Q: What surface does this minibinder cover on its target, the holo-[acyl-carrier-protein] synthase from the TACK group?

Target: MIGEMGIGIDIIDVTRFAKIPYAEKKDFYKKIFLPSEIKYCLKYKNPYERFAGKFAIKEAVQKSINESISPLKIAVSHSHSKPQVRLLDKKKTDYLFIASISHDKKLAVAVVIAEKILKNVRK

Starting binder: SPREYSPGEQRAVYRRIRREVGPLLPPGSEVLLRKLHRALLAELDRSDLSSILRAVKEAARERQ

Folding the sequences together gives this model.
Amino acid sequence: MIGEMGIGIDIIDVTRFAKIPYAEKKDFYKKIFLPSEIKYCLKYKNPYERFAGKFAIKEAVQKSINESISPLKIAVSHSHSKPQVRLLDKKKTDYLFIASISHDKKLAVAVVIAEKILKNVRK
Amino acid sequence: SPREYSPGEQRAVYRRIRREVGPLLPPGSEVLLRKLHRALLAELDRSDLSSILRAVKEAARERQ
């Protein structure tokens, strides 16, 4: 069964979040990032580059599908330095996402390919 | 405001997408290639084409 496919691209200045430091704007970050994502980014010497990357991936996910979804329902983790995406909305968990991020100087380029999984097999 | 690209520039970008990304996608992915074309054109003011295509090709290869 061939599923519907979408693609989203987002490009972000990796220094964007350095202008709104987490310690000064915690409520802003909590509207975009999960507690686990915040904890992950803050472990790095340059946490704002990590925040920018995750934000760009969330934006690309939103562009890759025809449904509206909150950034807090998009979980971005990393396995072996590769981004992994899953939706936290149970009604929208029928997507497979493949994400990639690449850097060009002070820019991060996020690309997300979404494939809708057609599991409508009945009795 | 977003830069407007000429029809010739738009076609050149599409040809490069088709050449470099097309072989990495399943047969019959023309709709996806055209969505990619539109999405990529919207972002070209912010980065160069080679950088965007590198990320696209990485994602397409991982899907295989």

A: It covers a sheet of strands rich in isoleucine and valine, bordered by polar and charged residues. The binder lays its second and third helices, and the loop between them, across that face. All structures and binding effects here are computed estimates, which only experiments could confirm.

Q: In the first round, does E43D disrupt association with the target?

A: Yes, association is predicted to suffer. The binder's E43, in helix 2, lies against target I9 and I11 and forms a salt bridge with K63. Aspartate keeps the charge but is a carbon shorter, so it may not reach as well. No reliable bound structure emerges to check this.

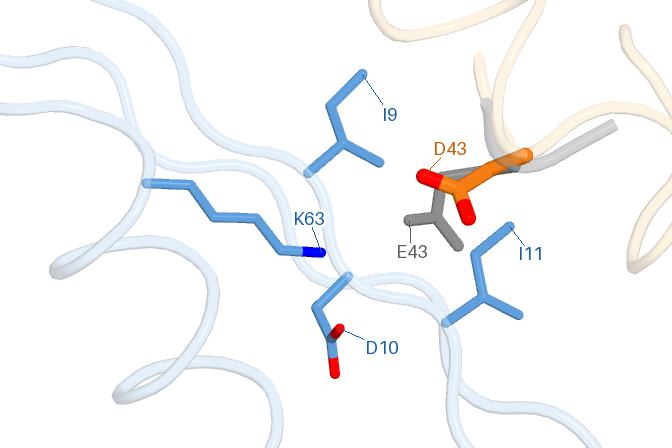
E43D is shown with target I9, D10, I11 and K63, the old side chain in gray, the new one in orange and target residues in blue. These views use one predicted model apiece and draw its polar contacts as dashes; the discussion ignores those that don't recur across predictions.

Q: Does D48N cost us anything in binding?

A: Yes, predicted binding drops. The binder's loop residue D48 sits near target D104, so removing a like charge might seem helpful. The mutant cannot be placed with confidence, and the contacts leave the loss unexplained.

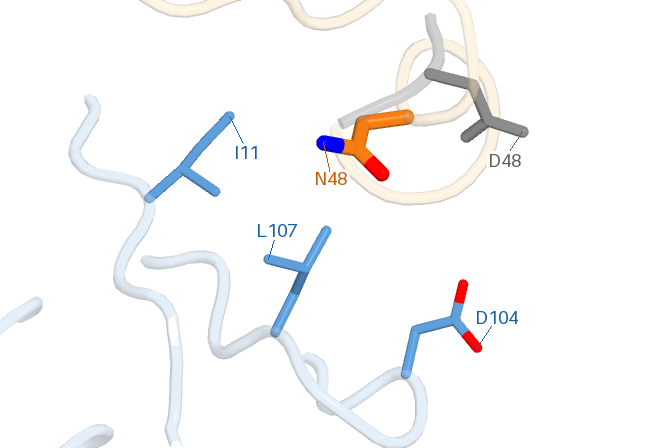
D48N is shown with target I11, D104 and L107.

Q: How would binding shift with S47L and V56F together?

A: It is expected to weaken greatly. The binder's loop residue S47 touches target I11 and hydrogen-bonds to D104, while V56, in helix 3, rests on target V111. Leucine cannot make that side-chain bond, and both replacements add bulk. Crowding is plausible, but the bound arrangement is uncertain and neither mutation can be singled out.

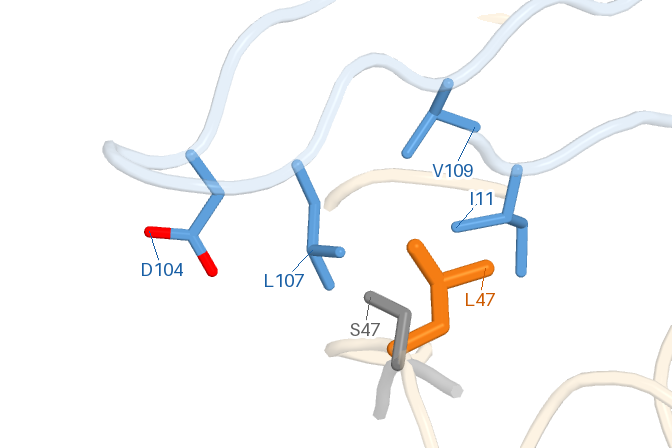
S47L is shown with target I11, D104, L107 and V109.

Q: What's the likely effect of S47T?

A: No real change is predicted. Threonine keeps a hydroxyl, along with the hydrogen bond to target D104 and the contact with I11, although binder A55 loses touch with target V109. The extra methyl brings no evident benefit, so serine stays.

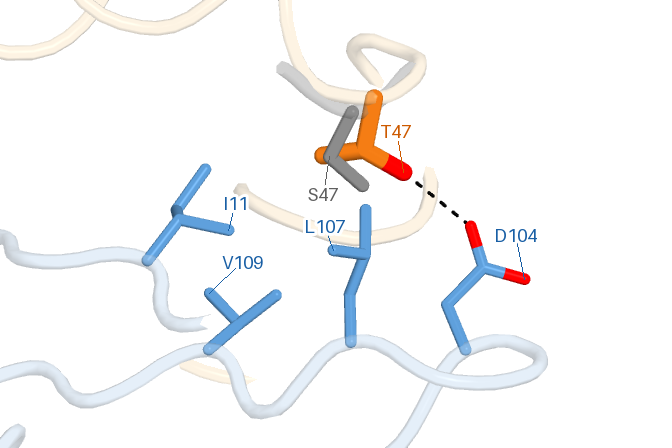
S47T is shown with target I11, D104, L107 and V109.

Q: Does K35M leave binding intact?

A: No, it impairs predicted binding. The binder's K35, in helix 2, donates a hydrogen bond to the backbone of target M5. Methionine has similar length but no donor, which may explain the loss, though the mutant has no dependable pose. The starting binder remains the best design so far.

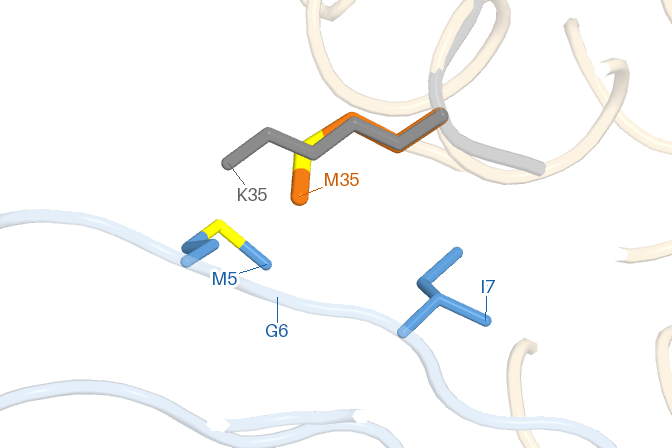
K35M is shown with target M5, G6 and I7.

Q: Do L40V and E62Q together disrupt association?

A: No, they promote it greatly in the predictions, and both carry forward. Binder position 40, in helix 2, only grazes target I9 before and after. In helix 3, Q62 keeps the glutamate's contact with target I98 but gives up its packing and salt bridge with K82. That bridge appears dispensable, yet the contacts don't explain the gain, and neither mutation can take sole credit.

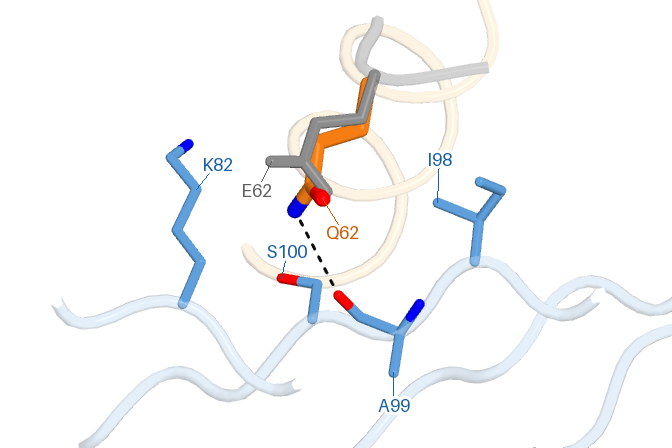
E62Q is shown with target K82, I98, A99 and S100.

Q: Does adding I52W with V56I cost us anything?

A: Yes, a great deal of predicted binding. These helix 3 positions face the sheet, I52 against target I11 and V56 against target V111. Larger side chains may keep the helix from settling, but there is no trustworthy pose to show it.

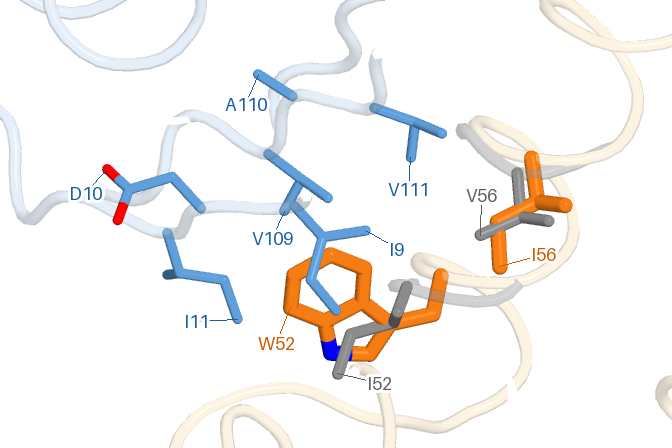
I52W and V56I are shown with target I9, D10, I11, V109, A110 and V111.

Q: How would binding shift with V56I alone?

A: It is again predicted to weaken sharply. Isoleucine keeps the contact with target V111 and also reaches I9, yet even one extra carbon seems too much for this spot. Since V56I is so damaging alone, the previous round says little about I52W.

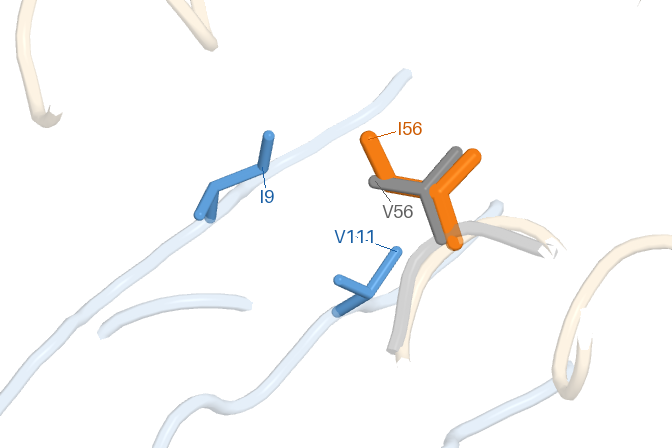
V56I is shown with target I9 and V111.

Q: What's the likely effect of A60I?

A: A loss in computed binding. The binder's A60, in helix 3, just brushes target I113, whereas isoleucine presses against it. The pairing is hydrophobic, but the added bulk may interfere with how the helix sits. Alanine stays.

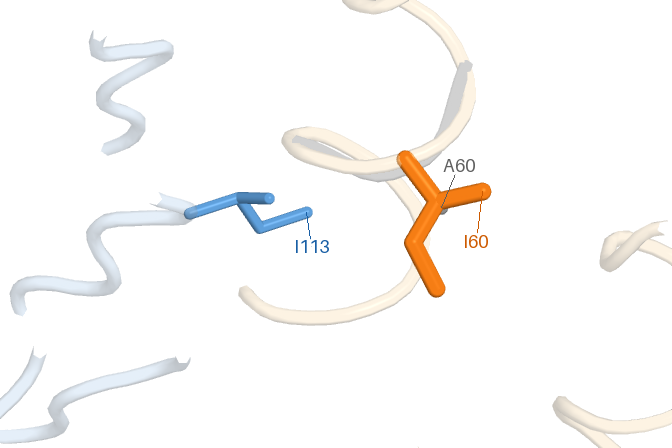
A60I is shown with target I113.

Q: Does S47A leave binding intact?

A: Yes, and it improves predicted binding, so it joins the best design so far. By now, binder S47 rests on target I11 without its earlier hydrogen bond to D104. Alanine only skims target I11 and L107. Shedding a hydroxyl with no target partner may help, which fits threonine offering no gain and the pair containing leucine faring badly.

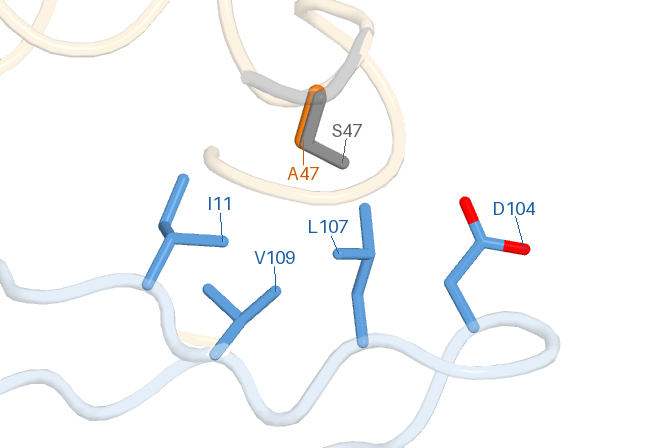
S47A is shown with target I11, D104, L107 and V109.

Q: Do K35Y and A59F together disrupt association?

A: Yes, severely, according to the predictions. Y35 trades the hydrogen bond to the target's M5 backbone for packing against M5 and I7. In helix 3, A59 fits against target V111 and I113, and phenylalanine extends to I98 and S100 as well. Binder A55 loses its contacts with target S100 and V111, while binder R54 gains a salt bridge to target D104. This suggests a displaced helix, though the blame cannot be divided between the mutations.

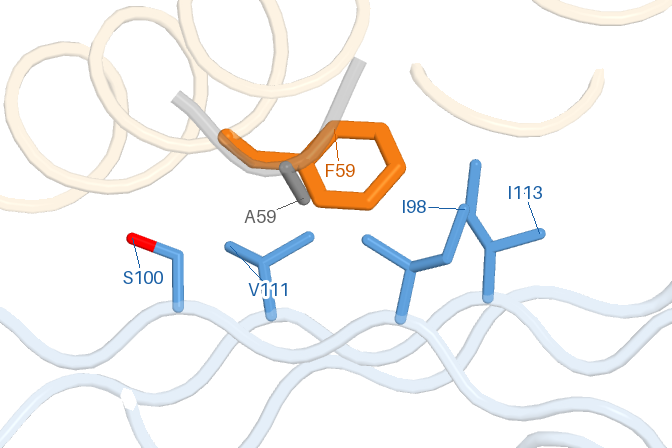
A59F is shown with target I98, S100, V111 and I113.

Q: Does E43H cost us anything?

A: No, modelled binding holds about level, and glutamate stays. Histidine loses the salt bridge to target K63, but avoids the like charge near D10, hydrogen-bonds to the I9 backbone and still covers I9 and I11. Binder I52 and A59 lose some packing. Given the aspartate result, reaching those target isoleucines may matter more than carrying a negative charge.

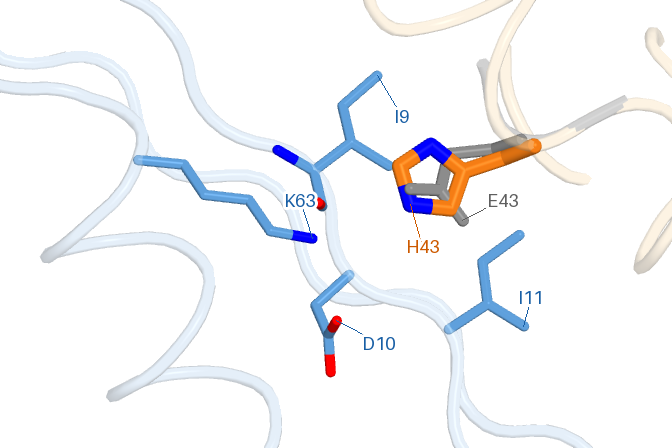
E43H is shown with target I9, D10, I11 and K63.

Q: How would binding shift if the binder took on R63L?

A: It is expected to strengthen, and the mutation is kept. R63, near the end of helix 3, lies against target M5 and I98 and forms a salt bridge with E115. Leucine gives up the bridge, keeps the packing and adds target I113. A nonpolar side chain probably suits this greasy patch better.

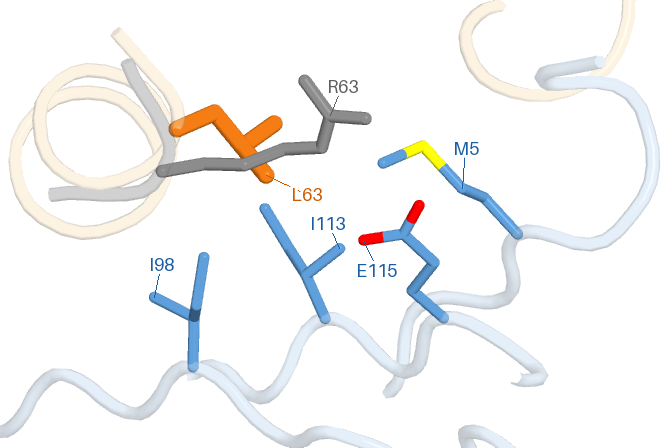
R63L is shown with target M5, I98, I113 and E115.

Q: What's the likely effect of S29F with V56W?

A: A large predicted loss. The binder's loop residue S29 has no consistent target contact, while phenylalanine reaches target M5. W56 spreads beyond target V111 to I7, I9 and I113, but binder L32, I52 and A55 lose contact with target M5, I9 and V109, respectively. An oversized residue at 56 would fit the earlier rounds, although S29F may contribute.

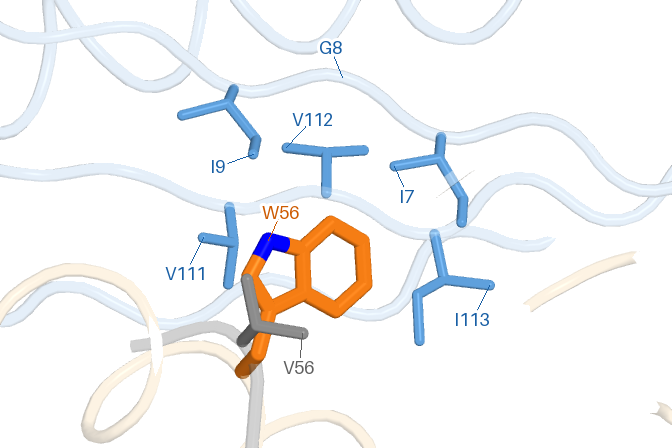
V56W is shown with target I7, G8, I9, V111, V112 and I113.

Q: Do L32P and A55G together leave binding intact?

A: No, computed binding is impaired. L32, in helix 2, spans target M5, G6 and I7, whereas proline touches only M5. In helix 3, G55 keeps alanine's backbone hydrogen bond to target S100 but loses its packing against V109. Both replacements also tend to destabilize helices, so either could be responsible.

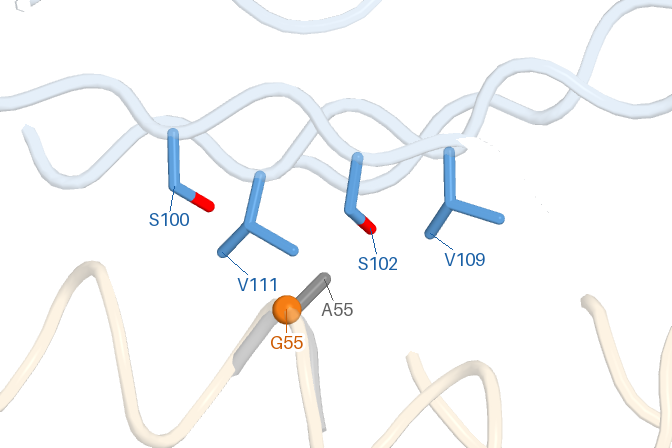
A55G is shown with target S100, S102, V109 and V111.

Q: Does A59Q disrupt association?

A: Yes, the predicted disruption is large. Glutamine keeps alanine's contacts with target V111 and I113, adds I98 and A99, and hydrogen-bonds to S100 and the I98 backbone. However, binder A55 loses its backbone bond to target S100, as in the round containing A59F, and binder I52 loses target I9. Position 59 probably has to be small for the helix to lie close.

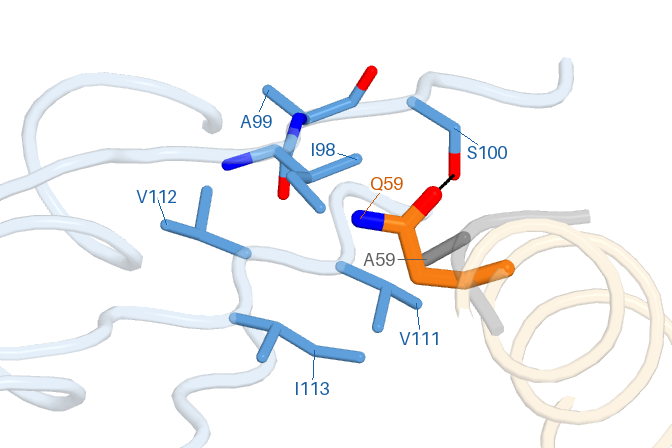
A59Q is shown with target I98, A99, S100, V111, V112 and I113.

Q: Does L63F cost us anything?

A: No, predicted binding is about the same, so leucine stays. Phenylalanine covers the same target residues, M5, I98 and I113, although binder A59 loses touch with I113. This patch seems to accept either hydrophobic shape.

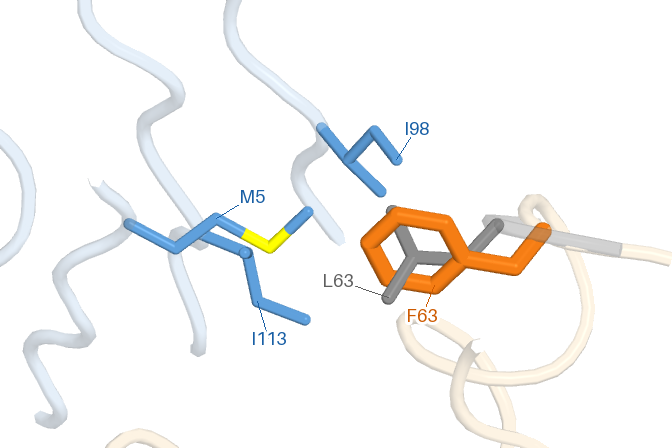
L63F is shown with target M5, I98 and I113.

Q: Which design comes out best overall?

A: The one carrying L40V, S47A, E62Q and R63L. It is predicted to bind far better than the starting binder, and its interface is modelled with confidence.

Its sequence is: SPREYSPGEQRAVYRRIRREVGPLLPPGSEVLLRKLHRAVLAELDRADLSSILRAVKEAARQLQ

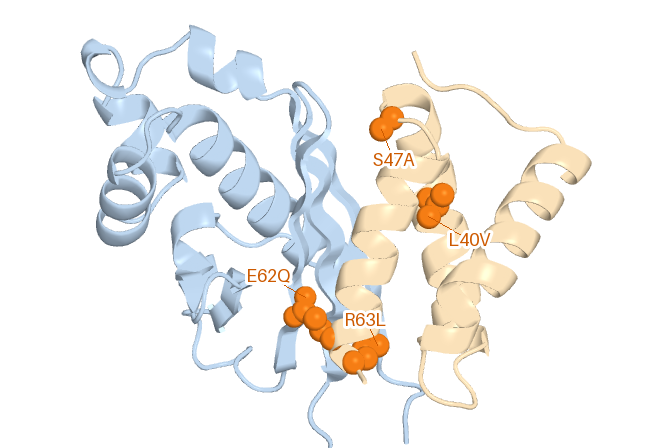
The whole final complex is shown with the target in pale blue, the binder in pale orange and the side chains that differ from the start as orange spheres.

Q: So what does this target want from a binder?

A: The predictions favor closely fitted hydrophobic side chains across the sheet. Binder L32, L36, A39 and I52 cover the target strand running from M5 to I11, while binder A55, V56 and A59 cover target V109, V111 and I113. Valine is preferred at binder position 56, alanine at 47, 59 and 60, and leucine or phenylalanine at 63.

Around that core, they favor binder K35 for its apparent hold on the target's M5 backbone, glutamate or histidine at 43, aspartate over asparagine at 48, and V40 with Q62 as a pair. The best design also has hydrogen bonds from binder R46 to the target's I11 backbone, from S51 to target D104, and between the A55 backbone and target S100.

They disfavor shortening E43 to aspartate, combining proline at 32 with glycine at 55, and adding bulk at 60 or, above all, at 56 and 59. Larger side chains there touch more of the target, yet are predicted to bind less well.